The target is an SH3b domain-containing protein from Desulfobacterales: MMMKRFTPTIVILLMFMSGTALAERMTVNVSMANVRSGPGNEHGILWKLEKYHPVEILKKQDVWYYFEDFENDKGWIHKSLLTGEPSVIVVKDRCNIRSGPGTQYEIVFTVEKGVPFKVLKKEGEWISIVHADGDKGWVHKNLVW

The starting design is a 63-residue minibinder: MKNKNIHIKIIPIGAQGAYLLLFIRIDEELFEFKVYSEEEYNKIAKKFGLTEEFKKAWERFRR

This is the structural model for those sequences.
Amino acid sequence: MMMKRFTPTIVILLMFMSGTALAERMTVNVSMANVRSGPGNEHGILWKLEKYHPVEILKKQDVWYYFEDFENDKGWIHKSLLTGEPSVIVVKDRCNIRSGPGTQYEIVFTVEKGVPFKVLKKEGEWISIVHADGDKGWVHKNLVW
Amino acid sequence: MKNKNIHIKIIPIGAQGAYLLLFIRIDEELFEFKVYSEEEYNKIAKKFGLTEEFKKAWERFRR
Repeated sequence: MMMKRFTPTIVILLMFMSGTALAERMTVNVSMANVRSGPGNEHGILWKLEKYHPVEILKKQDVWYYFEDFENDKGWIHKSLLTGEPSVIVVKDRCNIRSGPGTQYEIVFTVEKGVPFKVLKKEGEWISIVHADGDKGWVHKNLVW
Repeated sequence: MKNKNIHIKIIPIGAQGAYLLLFIRIDEELFEFKVYSEEEYNKIAKKFGLTEEFKKAWERFRR
């Protein structure tokens, strides 16, 4: 006898929220950003993030943002270390970076899982990217988060 | 010490693999290493007595 309390509010919320795949993404904009266990400098550092590392914002508390990364790790980061510029991070081992938007273009280098890039533009299923060290190219959208 | 809260995070540095930053958190303590090879990674794993945790993190990183 369990399905009798199906509330319209939950269904309506899910329907309105179905287009919210736009969960707020932000990007590390310093060479190395501290990730903390709580909202404040008094909280211990859990790890650090490289420039252009993308994060998904889960909660904001004043100037401290709680985020989740591509590996589902969570922590707090000061908002001043973030930018709204789009970024991606490689989620496949040995990811090919190409000279143009297509598999017909030559591979210019390969990168490991966890390498972050600033997004320069998108063309179809291909993303033009640049690393903080200046290396650039094109990556297929299915190889990144 | 069996139920210590252990977290291992591997951050590749440089688009073409200059080195890895290795973060090891054991409860409230954070250790940070630059790692230039899998051999160095495994030596650190042995030093910490965390071979299985390091193996799982490496497999996740390489897959």

The site lies mostly on the target's strands and adjoining loops. It includes a stretch from I45 to K48, an acidic cluster of D69, E71 and D73, and a surface from F109 to V115 with D93, H131, D133 and D135 nearby. The binder meets it with three strands, a loop and its C-terminal helix.

Nothing here is measured in a lab: structures and outcomes alike are computed predictions. Each candidate is made from, and compared with, the best design so far, called the incumbent.

## Candidate 1: A15K/F61H

The binder's loop residue A15 rests on target H131 and D135, with a backbone hydrogen bond to D133, while its helical F61 lies against target E112. The predicted verdict is an impaired binder. K15 gains salt bridges to target D133 and D135, but H61 only grazes the target and binder Q16 leaves target F109. Lost packing may outweigh the new charge pairs, though either substitution could be responsible.

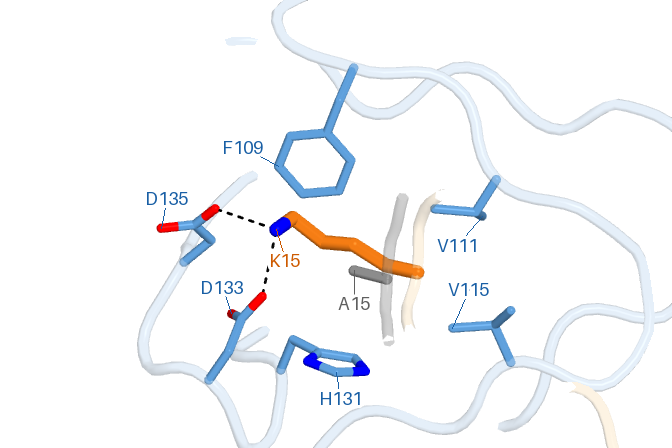
A15K beside target F109, H131, D133 and D135, with the old side chain gray, the new one orange and target residues blue. Dashes in these pictures mark polar contacts in a single prediction; the description keeps to bonds found in a majority of the models.

## Candidate 2: K9V

K9, on the binder's first strand, lies against target W47 and forms salt bridges with D69, E71 and D73. Following K9V, the target is expected to be bound far worse than by the incumbent. No reliable complex emerges. Valine is short and uncharged, so it probably leaves the acidic cluster without its partner.

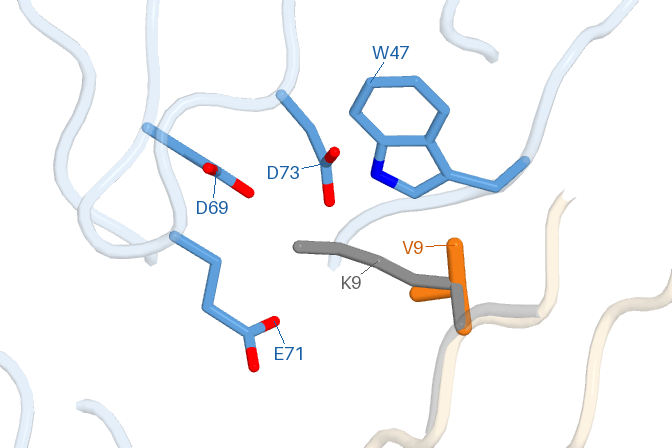
K9V laid onto the earlier design's pose, with target W47, D69, E71 and D73.

## Candidate 3: F23W/L30I

Binder F23, on the second strand, covers target W47 and K48; L30, on the third, meets target I45 and L46. Predicted target engagement is reduced. W23 keeps both partners, but I30 loses I45, and the salt bridge from binder E32 to target K48 disappears. A larger ring and a differently branched neighbor may fit this stretch less snugly.

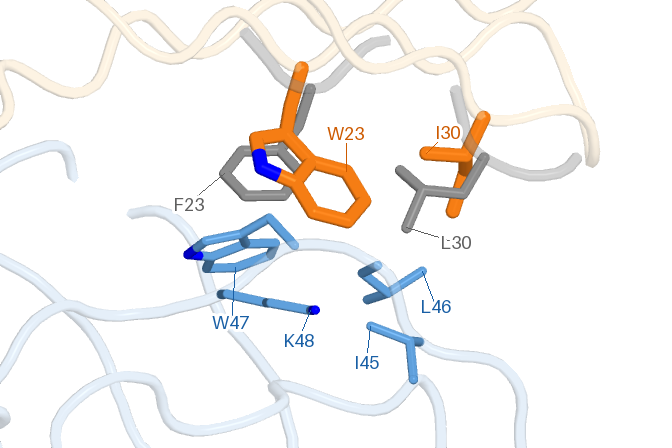
F23W/L30I with target I45, L46, W47 and K48.

## Candidate 4: K9P/R25Y

Binder K9 pairs with the target's acidic cluster, and second-strand R25 leans on target L46. I'd call this a heavy loser for predicted binding. The complex cannot be modelled with confidence. Proline removes the charge and a backbone hydrogen-bond donor from a strand. Since K9V alone is so costly, little can be inferred about the tyrosine.

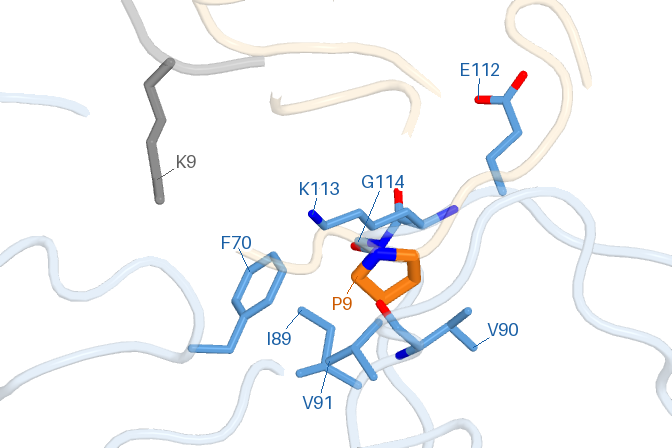
K9P laid onto the earlier design's pose, with target residues including F70, V91, E112 and K113.

## Candidate 5: L30F

Binder L30 touches target I45 and L46. The predicted verdict is an improved binder, and L30F becomes the incumbent. The ring keeps both contacts and extends to target W47 and K48, while binder R25 shifts to target G44 and hydrogen-bonds to the I45 backbone. Broader nonpolar coverage plausibly explains the gain, despite the loss of a hydrogen bond from binder H7 to target D73.

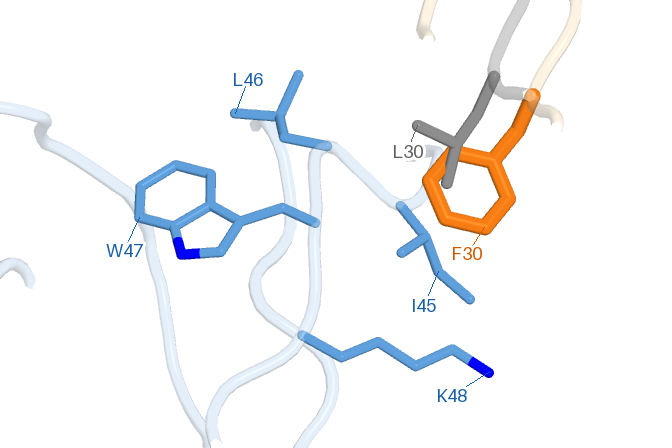
L30F with target I45, L46, W47 and K48.

## Candidate 6: I13F

In the incumbent, first-strand I13 only brushes target M32 and E50. Following I13F, the target is expected to be bound far worse. The ring hardly reaches E50, and the binder's helix loses R60 packing on target E71 and the R62 salt bridge to target D93. The extra bulk may shift the binder's seating, although the local contacts do not explain so large a drop.

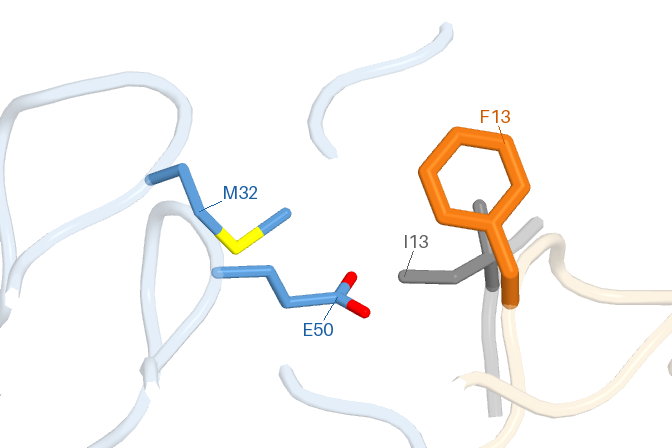
I13F with target M32 and E50.

## Candidate 7: A15R/F23Y

Binder A15 sits by target H131, D133 and D135, and binder F23 on target W47 and K48. Modelled engagement is greatly reduced, with no dependable pose. Both candidates with a long basic residue at position 15 fare poorly, hinting that nearby acids do not guarantee a benefit, but each carries a second substitution.

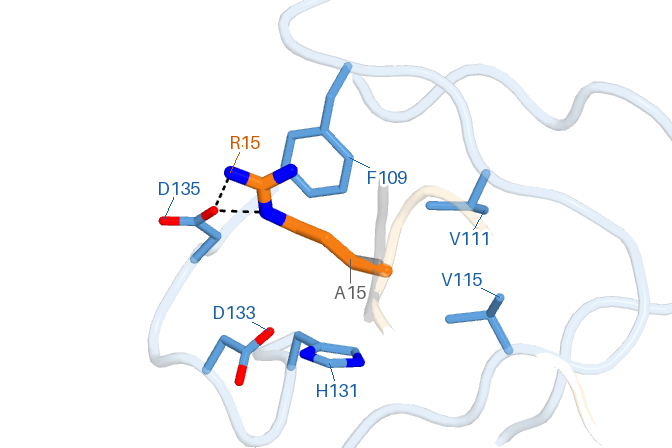
A15R with target residues including F109, H131, D133 and D135.

## Candidate 8: L21F/F61I

Second-strand L21 contacts target M32, while binder F61 now lightly touches target E71 and K113. I'd call the pair a major loser for predicted binding. No confident placement is found, so contacts offer no explanation. Crowding at position 21 is conceivable, as is a helix unsettled by the beta-branched isoleucine.

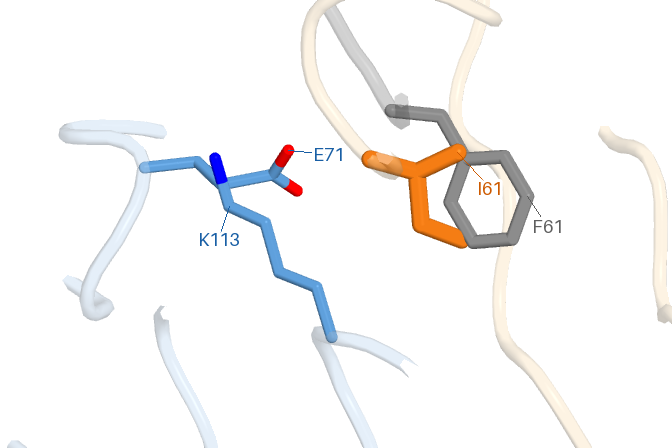
F61I with target E71 and K113.

## Candidate 9: E32M

E32, on the binder's third strand, forms a salt bridge with target K48. The predicted verdict is a severely impaired binder. The methionine finds no lasting partner, binder F30 loses target W47, and binder R25 loses target G44 and I45. The charge pair probably helps hold this part of the sheet against the target.

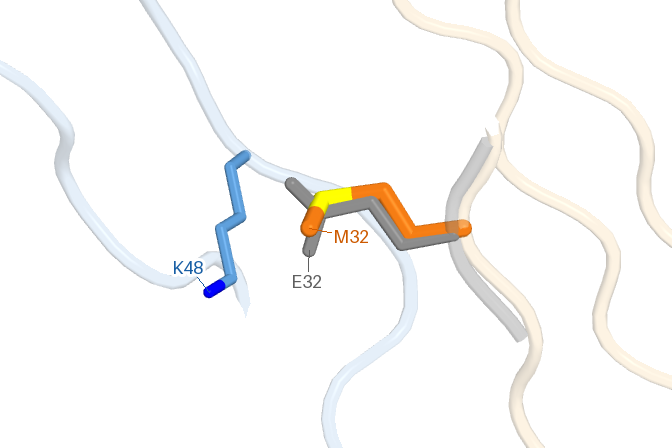
E32M with target K48.

## Candidate 10: H7K

First-strand H7 rests on target W47 in the incumbent. Following H7K, the target is expected to be bound about as well as before, and the incumbent stays. K7 keeps W47 and adds a salt bridge to target D73, while binder R62 loses its bridge to target D93. These changes may cancel, and D73 already has binder K9 as a partner.

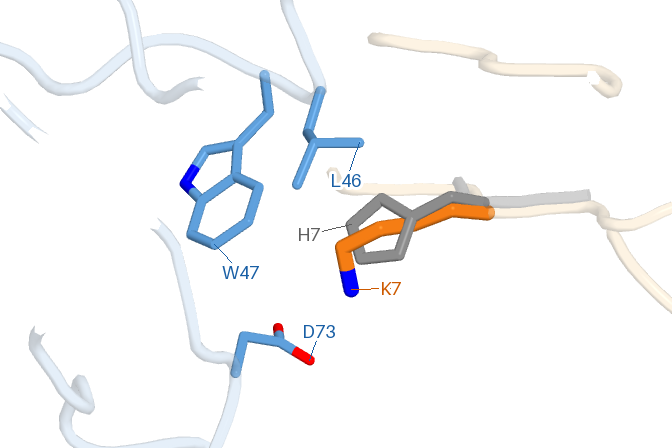
H7K with target L46, W47 and D73.

## Candidate 11: F23W/R60N

Binder F23 covers target W47 and K48. Helical R60 contacts target E71, forms a salt bridge with D73 and makes a backbone hydrogen bond to K113. Predicted engagement is sharply reduced. W23 retains only W47, and N60 scarcely reaches K113. Asparagine lacks arginine's length and charge, a plausible cost, but the tryptophan may contribute too.

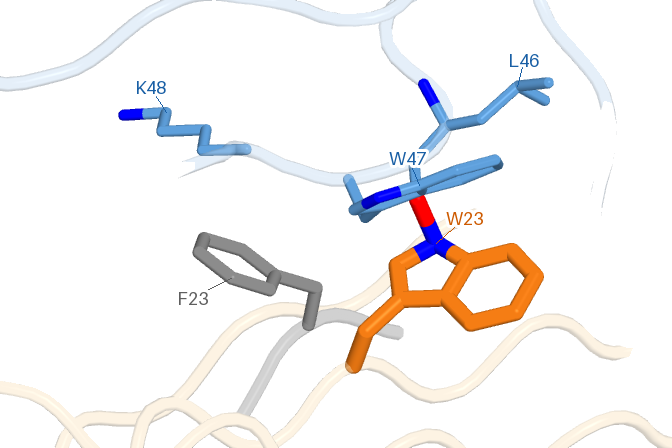
F23W with target L46, W47 and K48.

## Candidate 12: P12H/F23L

First-strand P12 nestles against target G114 and V115, and binder F23 against target W47 and K48. I'd call this a big loser for predicted binding. H12 trades G114 for E112, L23 keeps its partners, and binder R60 loses its backbone bond to target K113. Histidine may fit poorly beside the glycine, or leucine may cover W47 less fully.

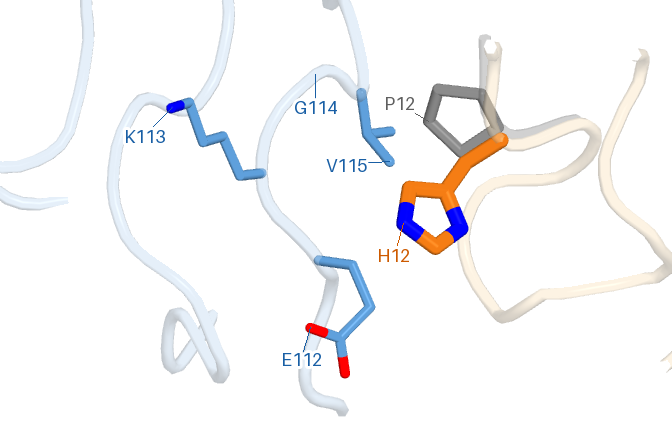
P12H with target E112, K113, G114 and V115.

## Candidate 13: E32A

Binder E32 is paired with target K48. The predicted verdict is a greatly impaired binder. Alanine makes no stable contact, and binder R25 and F30 lose the same partners as with E32M. A long and a short neutral side chain thus behave alike, pointing to the missing carboxylate more than to size.

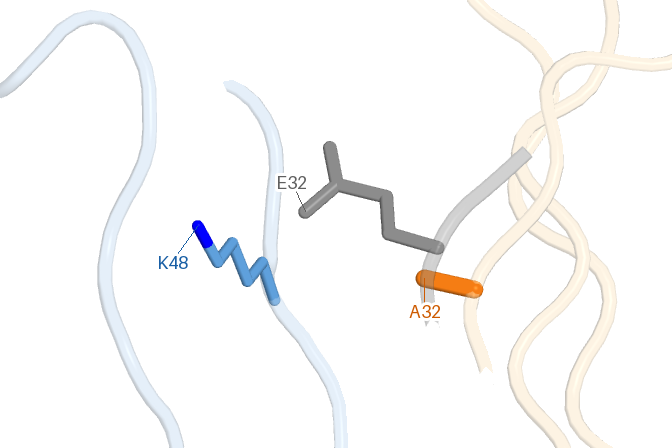
E32A with target K48.

## Candidate 14: R25Y/R60F

Binder R25 meets target G44 and the I45 backbone, while binder R60 engages target E71, D73 and K113. Following these substitutions, the target is expected to be bound far worse. The variant has no trustworthy pose. Removing two positive charges may weaken attraction to the acidic parts of the site, though their effects cannot be separated.

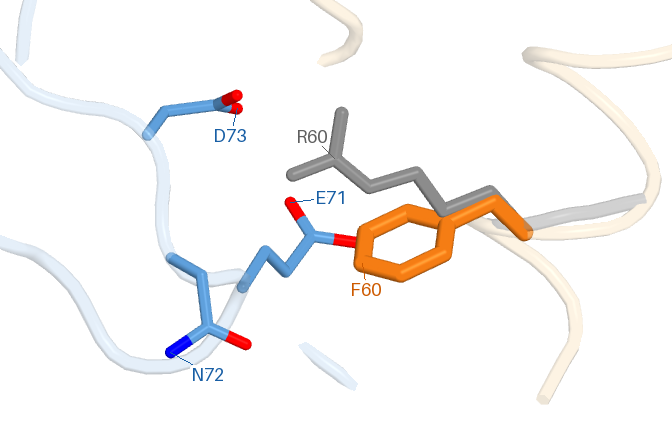
R60F laid onto the earlier design's pose, with target E71, N72 and D73.

## Candidate 15: I13Y/R60Y

Binder I13 skims target M32 and E50, and binder R60 reaches target E71, D73 and K113. Modelled engagement is greatly reduced, again without a convincing complex. The result fits the poor showing of an aromatic ring at position 13 in I13F, so it adds little independent evidence about R60.

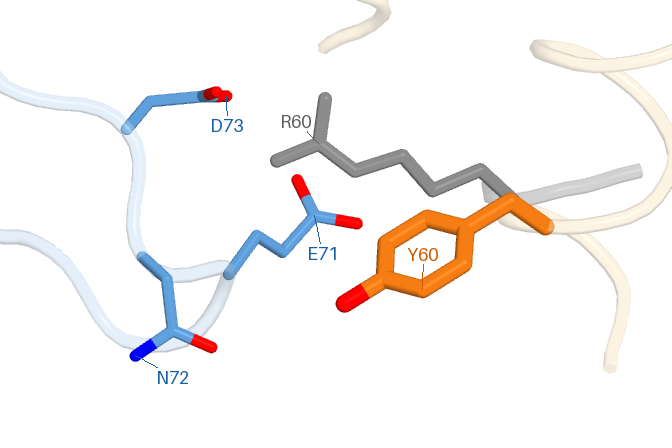
R60Y with target E71, N72 and D73.

## Candidate 16: F30L/R62K

Binder F30 spans target I45 through K48, and helical R62 forms a salt bridge with target D93. I'd call this a winner for predicted binding, and it becomes the incumbent. L30 returns to target I45 and L46, K62 keeps the D93 bridge, and binder H7 and F61 regain target D73 and E112.

With leucine restored, this design differs from the start only by R62K, so the lysine accounts for the gain over the start. It may seat the helix better, though the preserved bridge does not show why. Phenylalanine at position 30 is untested alongside K62.

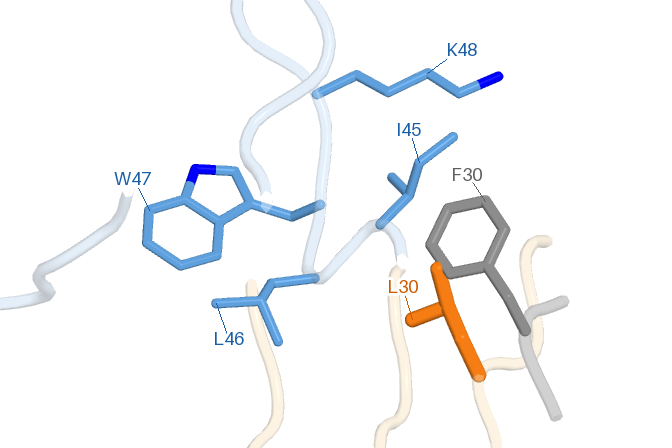
F30L with target I45, L46, W47 and K48.

## Candidate 17: Q16R/R63Q

The binder's loop residue Q16 lies on target F109 and hydrogen-bonds to D135. Its terminal R63 makes a backbone hydrogen bond with target D93 but sits near the like-charged K113. The predicted verdict is an improved binder, and both substitutions are carried forward. R16 keeps F109 and forms a salt bridge with D135, while Q63 keeps the backbone bond and hydrogen-bonds to K113. Added attraction and relieved repulsion could each contribute.

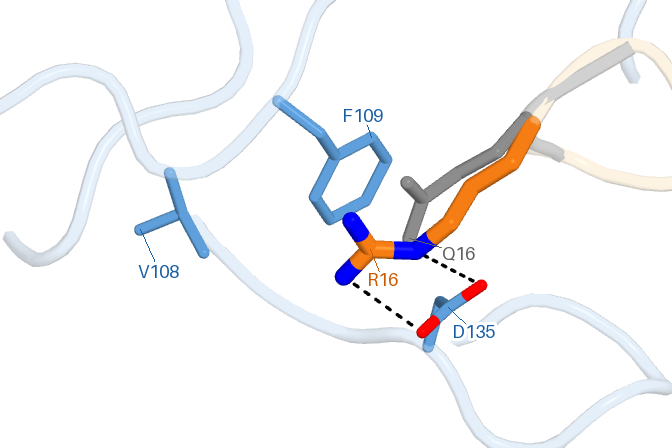
Q16R with target V108, F109 and D135.

## Candidate 18: P12I/E32Q

Binder P12 contacts target E112, G114 and V115, and binder E32 pairs with target K48. Following P12I/E32Q, the target is expected to be bound far worse. I12 keeps all three partners, whereas Q32 only grazes K48. The lost charge is the likelier cause, given E32M and E32A, although isoleucine is not cleared.

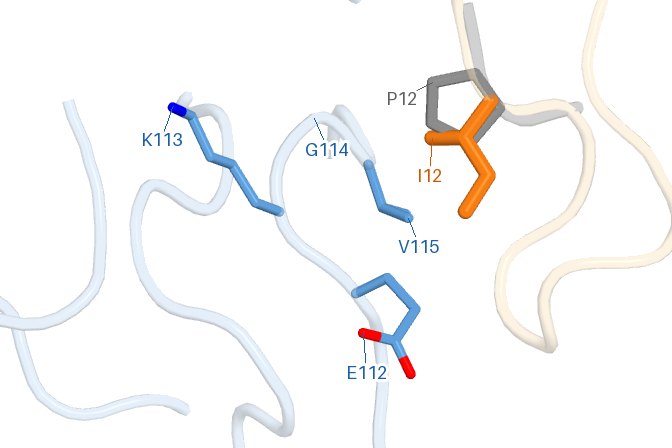
P12I with target E112, K113, G114 and V115.

## What this target wants from a binder

The best design overall is candidate 17, which carries Q16R/R62K/R63Q and is predicted to bind far better than the start: MKNKNIHIKIIPIGARGAYLLLFIRIDEELFEFKVYSEEEYNKIAKKFGLTEEFKKAWERFKQ

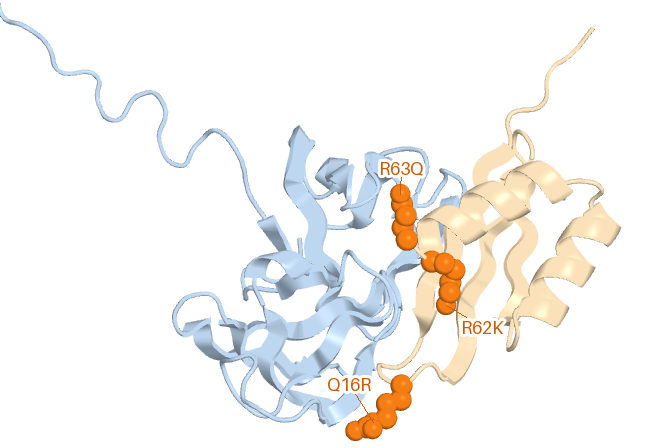
The final complex, with the target pale blue, the binder pale orange and side chains that differ from the start as orange spheres.

The predictions most clearly favor two charged anchors on the binder: K9 facing target D69, E71 and D73, and E32 facing target K48. Every neutral replacement tried at either position is heavily penalized. They also favor lysine at binder position 62 beside target D93 and, as a pair, arginine at 16 near target D135 with neutral, polar glutamine at 63 near target K113.

Around these, the predictions favor nonpolar coverage of target I45 through K48 by binder F23 and a leucine or phenylalanine at position 30. Binder P12, A15, L21, R25, R60 and F61 are reasonable to keep, but they and F23 are changed only in pairs, so their individual importance is uncertain. Position 7 accepts histidine or lysine.

The changes to avoid are neutralizing either anchor and putting an aromatic ring at binder position 13. An extra salt bridge is not enough by itself: the favored designs match the target's charges while largely preserving the surrounding packing.